The target is a thiamine-binding protein domain-containing protein from Alloscardovia.

Target sequence: MNNCSIAIQVLPMKVSDYIPDIDRVIYYLQDRFPDAQVTPFETVIEGEYDECMDALRQCALIASEHGSDDIIVNAKIAYGQILTSEEKTSKFMK

Starting nanobody, numbered sequentially along the chain: QVQLVESGGGLVQPGGSLRLSCAASGFTFSEAMFNWYRQVPGQGLEWVTSITAKGFTDYADSVKGRFTVSRDNPKSTVSLQMNSLKPEDTGVYYCMAWVYEGEYEKHWGQGTQVTVSS

A model of the two together, with the target as the first chain:
Amino acid sequence: MNNCSIAIQVLPMKVSDYIPDIDRVIYYLQDRFPDAQVTPFETVIEGEYDECMDALRQCALIASEHGSDDIIVNAKIAYGQILTSEEKTSKFMK
Amino acid sequence: QVQLVESGGGLVQPGGSLRLSCAASGFTFSEAMFNWYRQVPGQGLEWVTSITAKGFTDYADSVKGRFTVSRDNPKSTVSLQMNSLKPEDTGVYYCMAWVYEGEYEKHWGQGTQVTVSS
Repeated sequence: MNNCSIAIQVLPMKVSDYIPDIDRVIYYLQDRFPDAQVTPFETVIEGEYDECMDALRQCALIASEHGSDDIIVNAKIAYGQILTSEEKTSKFMK
Repeated sequence: QVQLVESGGGLVQPGGSLRLSCAASGFTFSEAMFNWYRQVPGQGLEWVTSITAKGFTDYADSVKGRFTVSRDNPKSTVSLQMNSLKPEDTGVYYCMAWVYEGEYEKHWGQGTQVTVSS
């Protein structure tokens, strides 16, 4: 049962060509969490707490793989009996 | 031309082991991120594990502690060591690579069958 949601934003701070770093993280999150929601500001994953936190741990590492070495990761973490992204937003989409 | 070829699948008894290989060609292997997926009968495609270009690994909870992914950059090969196999591990196992060519593109192998049965 899903009890965790994390909104993740990766900010490579000292590179001009940071889009590949961000894209690599997004693709990793989508591979592991097929229902991940990509927005202009962040990627939202949903799952079990330990799975979500393992993925969060990887984000800075994956962003830095091609030489970037100043990575900020902003995360908003929800835990417990949470609403899914669809449940939170469905009334605005209809 | 990007090519991924899986091998090493087969029939094994519960508790046994198999080692899958994914041979890669047609791109800079050392810069690619790889995944293993499996197609379990009657279910959708399931992510199994990832290995990054620098060798960081991550695993689905269902295989953690039993499966080990590795890469051999000189041989352009990714391996999946599968230990303590269970019947629920039965499926077609696919190697997938994210290859950067101005943007990331996803490339799949054709799969290798793993069957765990008494």

All structures and outcomes here are computed predictions of the binding interface, not measurements.

How does D58M/M96Y/W98N alter the way the binder recognises the target? The binder's D58, in CDR2, hydrogen-bonds to target Y28 and forms a salt bridge with target R32, though it lies near the like-charged target D54. In CDR3, M96 grazes target D31, while W98 rests against target Y27 and D31 and hydrogen-bonds to the latter.

Prediction: Recognition worsens, and the mutant cannot be placed reliably on the target. Losing a salt bridge or a large ring could be responsible, but the substitutions cannot be judged separately. The starting design remains the incumbent, the best so far.

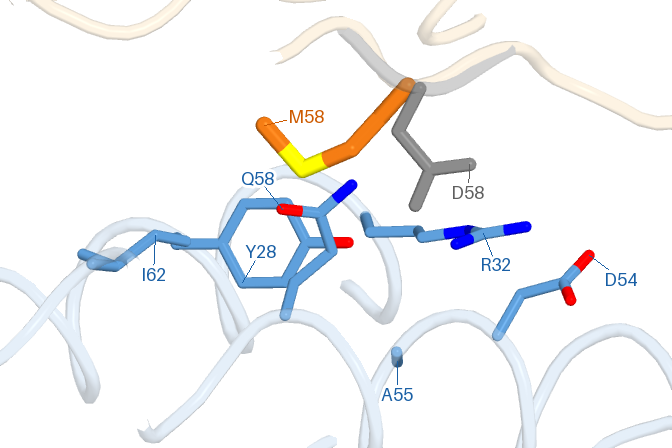
D58M laid onto the earlier design's pose near target Y28, R32 and D54, with the old side chain gray, the new one orange and target residues blue. Dashes in these pictures mark polar contacts in a single prediction; the text counts only contacts that most of the models share.

Would you expect M33F to destabilise the binder–target complex? The binder's M33, in CDR1, lies against target Y28.

Prediction: Yes, the complex is likely destabilised, and no dependable binding mode emerges. In this background, a rigid ring may fit less readily than flexible methionine. The incumbent stays.

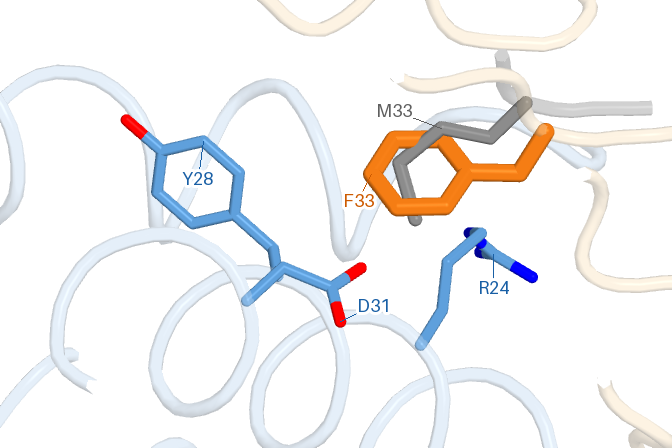
M33F with target R24, Y28 and D31.

How does A53L change affinity for the target? The binder's A53, in CDR2, hydrogen-bonds through its backbone to target E65.

Prediction: It probably raises it. Leucine keeps that bond and adds side-chain contact with target R24 and E65, plausibly against the hydrocarbon stems of these charged residues. Binder M33 now reaches R24 too, and binder K54 gains a backbone hydrogen bond to E65. A53L is carried forward.

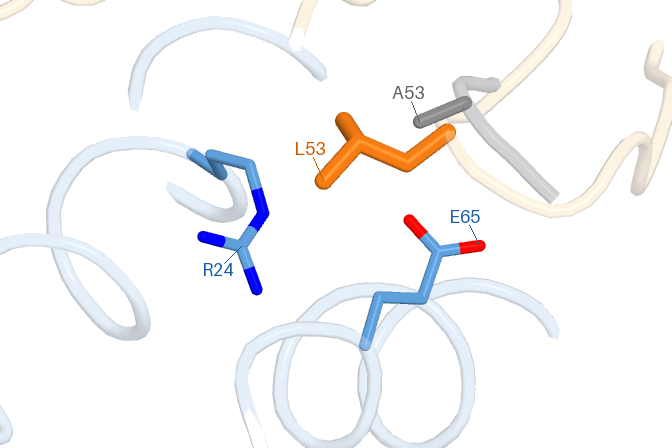
A53L with target R24 and E65.

If the N35S variant were made, would it lose grip on the target? The binder's N35, in CDR1, touches target D31 and hydrogen-bonds to it.

Prediction: Yes, its modelled grip loosens. Serine keeps the hydrogen bond but not the close packing. In CDR2, S50 loses target Y28, and the backbone bonds from K54 to target E65 and from T57 to target Q58 disappear. The shorter side chain may let the binder shift, so N35 stays.

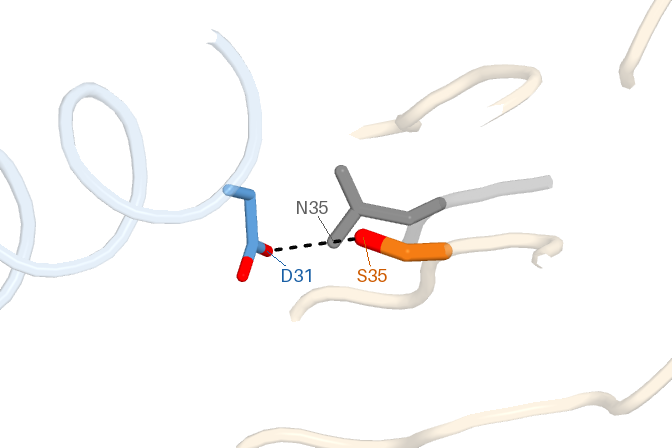
N35S with target D31.

Is Y104R deleterious to binding of the target? The binder's Y104, in CDR3, lies against target P20, R24 and Y27 and hydrogen-bonds to R24.

Prediction: Yes, it is expected to be strongly deleterious, and the binder finds no convincing position. The ring probably supplies a broad contact surface that arginine cannot, and a positive charge beside target R24 may add to the cost. Y104 stays.

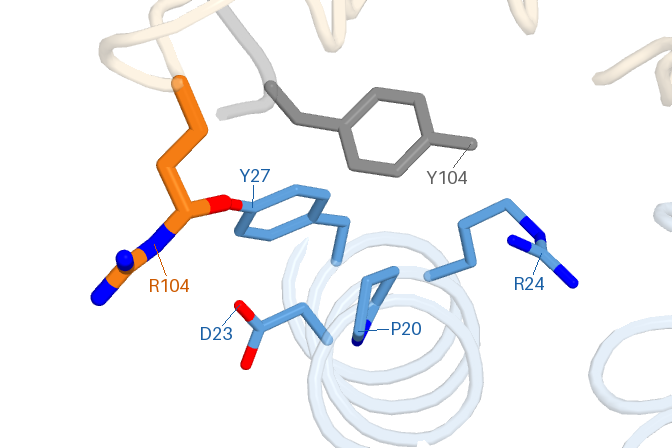
Y104R with target P20, D23, R24 and Y27.

What is the expected affinity change for the Y59H variant? The binder's Y59, in CDR2, makes a backbone hydrogen bond to target R32.

Prediction: None to speak of. Histidine only brushes R32, and binder W98 loses its packing against target D31, so these contacts seem to contribute little. With no clear gain, the incumbent stands.

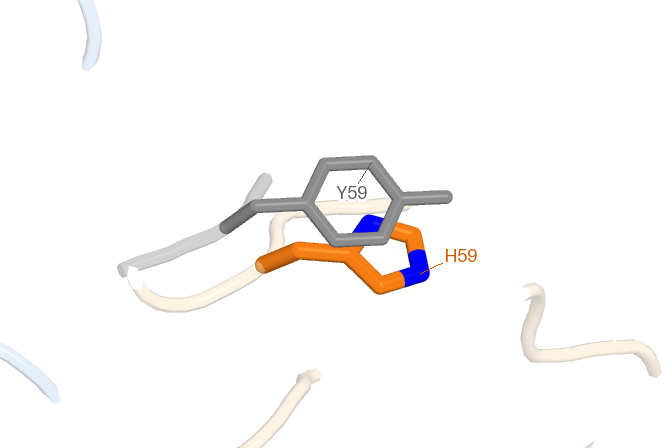
Y59H, with no target residue near enough to be drawn.

How does Y104D alter the way the binder recognises the target? This replaces the CDR3 tyrosine that covers target P20, R24 and Y27.

Prediction: Recognition worsens sharply, with no trustworthy placement. Aspartate could in principle pair with target R24, yet it fails as arginine did. That points to loss of the ring, more than the sign of the charge, as the problem. The substitution is dropped.

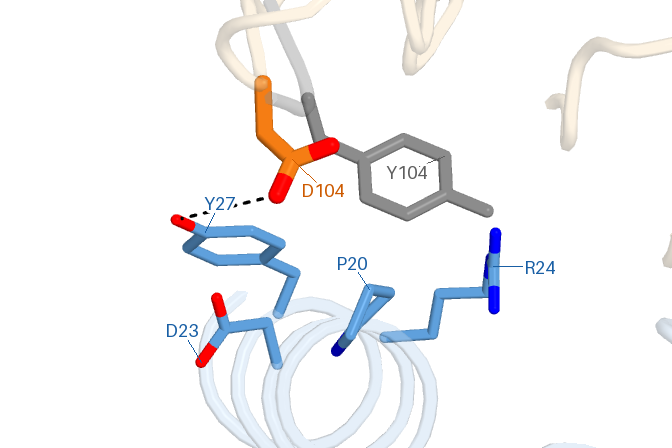
Y104D with target P20, D23, R24 and Y27.

Would you expect W98V to destabilise the binder–target complex? The binder's W98 contacts target Y27 and D31 and hydrogen-bonds to D31.

Prediction: Yes, the complex is likely destabilised severely, and its geometry becomes uncertain. Valine is hydrophobic, but it has no side-chain hydrogen-bond donor and is probably too short to cover Y27. The incumbent is kept.

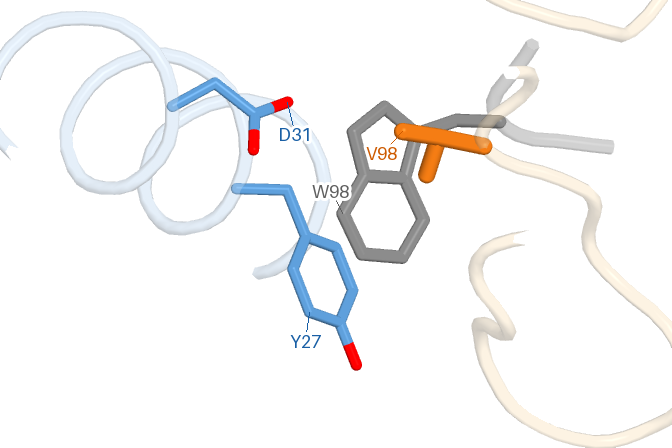
W98V with target Y27 and D31.

How does L53N change affinity for the target? The binder's L53 sits against target R24 and E65, with its backbone bonded to E65.

Prediction: It probably lowers it greatly, leaving no well-defined complex. Lost bulk is an incomplete explanation, since the smaller alanine supported a defined interface. A polar amide may be costly to bury here, or may disturb the loop. L53 stays.

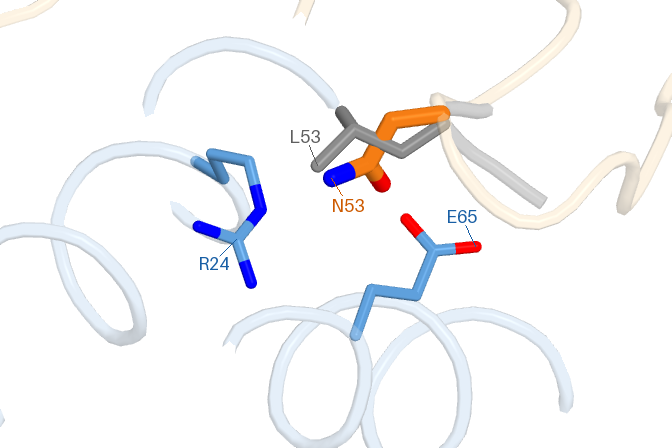
L53N laid onto the earlier design's pose, with target R24 and E65.

If the M33F variant were made from the present incumbent, would it lose grip on the target? With L53 in place, the binder's M33 touches target R24 as well as Y28.

Prediction: No, its computed grip tightens. Phenylalanine lies against R24 and gives up Y28, while framework D61 no longer presses on the like-charged target E51. An aromatic face suits arginine, which may explain the gain. The earlier M33F mutant differed only in having alanine at 53, so the benefit appears to depend on L53. M33F is carried forward.

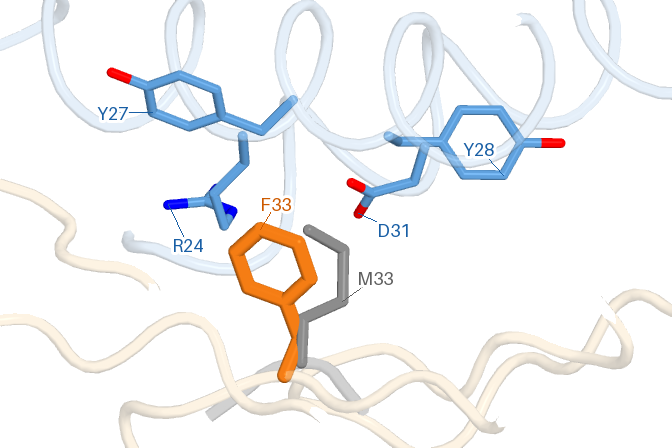
M33F with target R24, Y27, Y28 and D31.

Is Y100W deleterious to binding of the target? The binder's Y100, in CDR3, rests on target P20.

Prediction: No, it is expected to be about neutral. Tryptophan rests on the same proline and finds no new partner, so either ring seems sufficient. The incumbent keeps Y100.

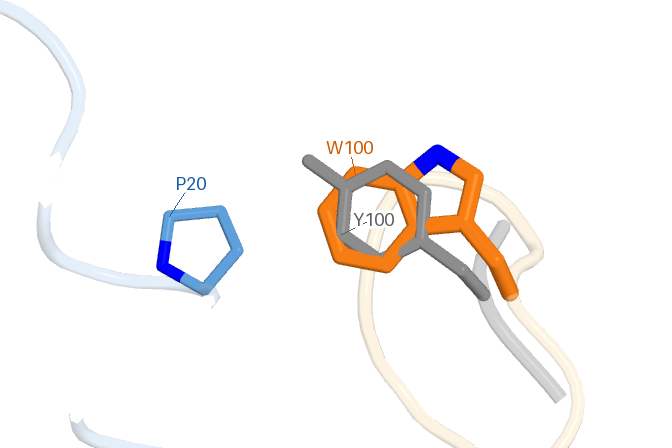
Y100W with target P20.

What is the expected affinity change for the W98Y variant? The binder's W98 meets target Y27 and D31, donating a hydrogen bond to D31.

Prediction: Essentially none. Tyrosine reproduces these contacts, probably because, unlike valine, it combines a ring with a donor. Binder F33 gains target Y27, and binder Y37 trades its bond to the D31 backbone for packing on that residue. Binder S50 loses target Y28, and binder K54 loses its backbone bond to target E65. The changes seem to balance, and W98 stays.

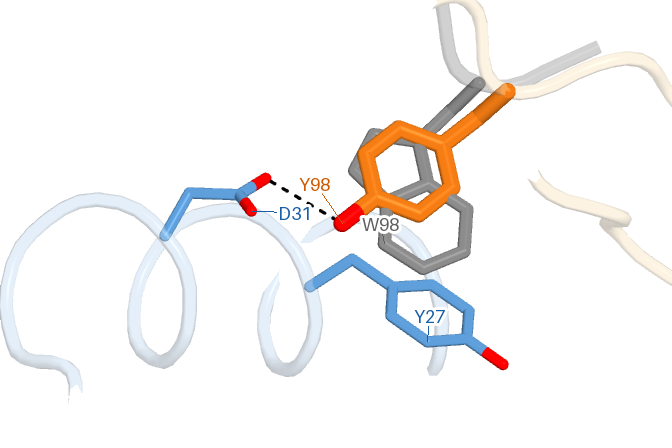
W98Y with target Y27 and D31.

How does T52N alter the way the binder recognises the target? The binder's T52, in CDR2, nestles against target I62 and E65 and hydrogen-bonds to E65.

Prediction: Recognition becomes much worse, and no credible arrangement is found. Threonine offers a methyl group suited to isoleucine and a hydroxyl suited to glutamate. Asparagine can donate a hydrogen bond, but probably cannot match that compact fit. T52 stays.

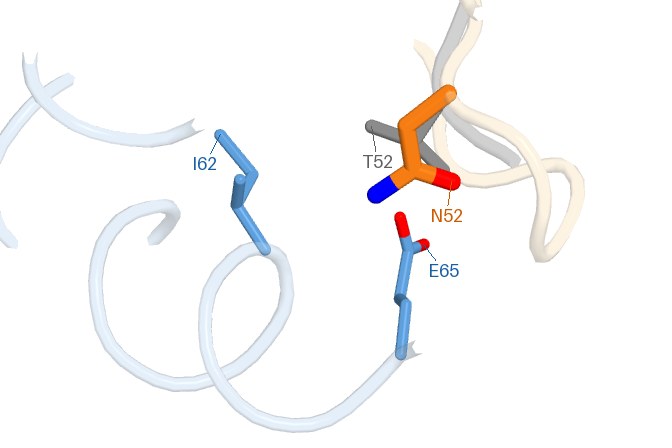
T52N laid onto the earlier design's pose, with target I62 and E65.

Would you expect Y104R to destabilise the complex now that the binder carries F33? The binder's Y104 still contacts target P20, R24 and Y27 and hydrogen-bonds to R24.

Prediction: Yes, the complex is likely much less stable, again without a reliable placement. The F33 ring beside target R24 apparently cannot make up for the missing tyrosine. The incumbent holds.

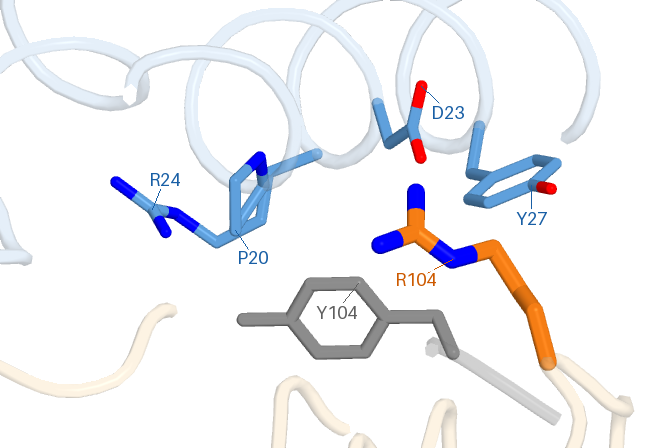
Y104R laid onto the earlier design's pose, with target P20, D23, R24 and Y27.

How does F33H/D58N/Y104Q change affinity for the target? The binder's F33 touches target R24, and its Y104 covers target P20, R24 and Y27. Its D58 bonds to target Y28 and R32 while lying near target D54.

Prediction: It probably lowers it steeply, and the binding mode is unresolved. Removing Y104 could be enough, given the single mutants there, but the other substitutions may contribute. None is kept.

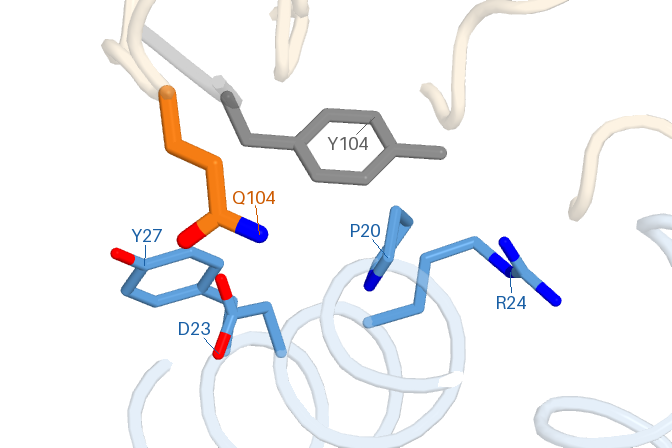
Y104Q laid onto the earlier design's pose, with target P20, D23, R24 and Y27.

If the G55D/D58N/Y104E variant were made, would it lose grip on the target? The binder's G55, in CDR2, only skims target E65. Its D58 pairs with target Y28 and R32, and its Y104 lies on target P20, R24 and Y27.

Prediction: Yes, its modelled grip loosens drastically, with no settled position on the target. The Y104 ring is gone again, and an aspartate at 55 might be repelled by target E65. The effect of D58N cannot be separated from these. The incumbent is unchanged.

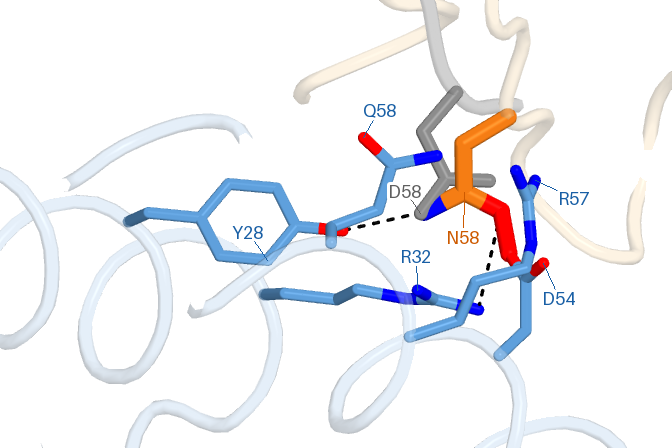
D58N with target Y28, R32, D54, R57 and Q58.

Is F56E/D58G/E101D deleterious to binding of the target? The binder's F56, in CDR2, leans on target L61. Its D58 bonds to target Y28 and R32 but sits close to target D54, and its E101, in CDR3, has no lasting target contact.

Prediction: No, it is expected to be highly advantageous. Binder E56 forms a salt bridge with target R57, hydrogen-bonds to target Q58, and lies against Q58 and L61. G58 hardly reaches the target, and D101 still makes no steady contact. Binder T52 gains target Y28, and framework K64 switches its salt bridge from target D54 to E51. Binder Y37 loses its bond to the backbone of target D31, and binder W98 its packing on that residue.

The new polar contacts and the removal of an acid near target D54 plausibly outweigh the losses, though no substitution can be credited alone. All three are carried forward.

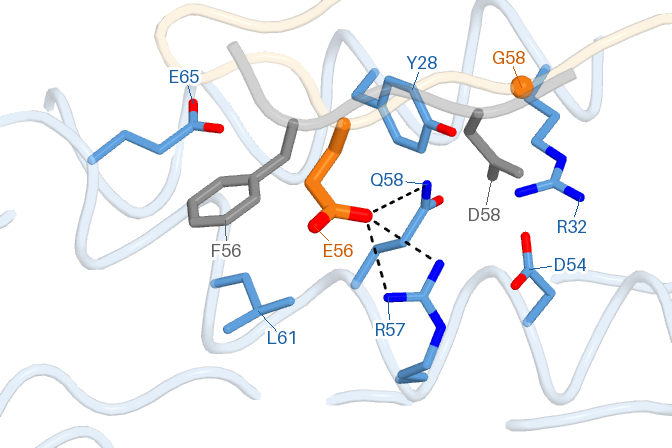
F56E/D58G with target Y28, R32, D54, R57, Q58 and L61.

What is the expected affinity change for the K54I variant? The binder's K54, in CDR2, lies against target E65 and hydrogen-bonds to it through the backbone.

Prediction: A large decrease. Isoleucine still touches E65, but the backbone bond is lost, as is the bond from binder E56 to target Q58. A β-branched residue may distort the loop, and it removes a positive charge beside the glutamate. K54 stays.

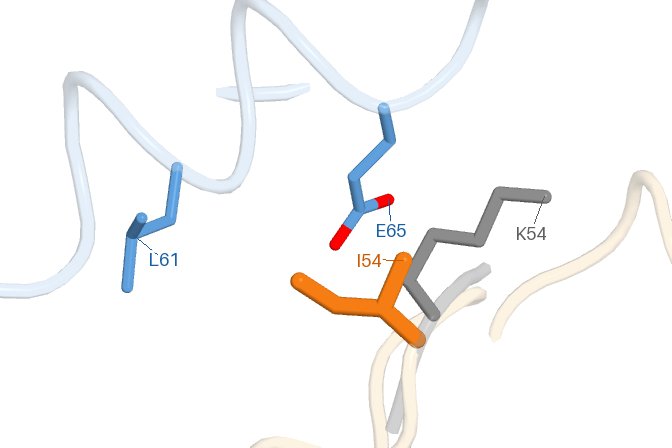
K54I with target L61 and E65.

The best design overall carries M33F/A53L/F56E/D58G/E101D. Its interface is modelled with confidence, and it is predicted to bind far better than the start.

Final sequence: QVQLVESGGGLVQPGGSLRLSCAASGFTFSEAFFNWYRQVPGQGLEWVTSITLKGETGYADSVKGRFTVSRDNPKSTVSLQMNSLKPEDTGVYYCMAWVYDGEYEKHWGQGTQVTVSS

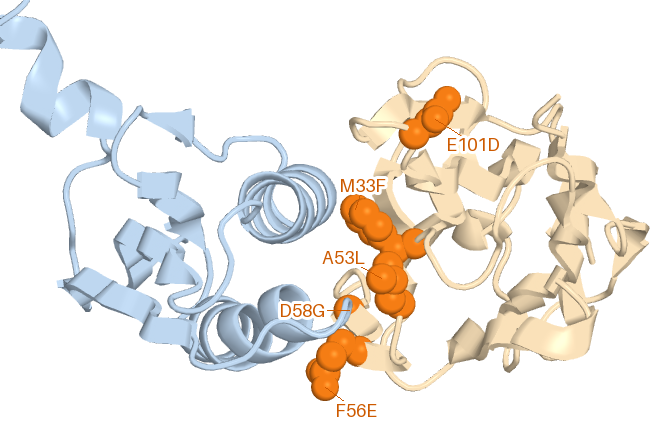
The whole final complex, with the target pale blue, the binder pale orange and side chains that differ from the start as orange spheres.

On this largely helical site, the predictions favor aromatic rings over target P20, R24 and Y27. That means tyrosine at binder position 104, tyrosine or tryptophan at 100, and phenylalanine at 33, provided leucine occupies 53. Target D31 is best served by hydrogen-bond donors: asparagine at 35, the framework tyrosine at 37, and tryptophan or tyrosine at 98.

In CDR2, they favor T52, L53 and K54 gathered around target E65, with their hydrogen bonds intact. Glutamate at 56, facing target R57 and Q58, is favored together with glycine at 58 and aspartate at 101, while position 59 tolerates histidine. The changes to avoid are replacing the ring at 98 or 104 with a small or charged side chain, shortening 35 to serine, and placing asparagine at 52 or 53 or isoleucine at 54.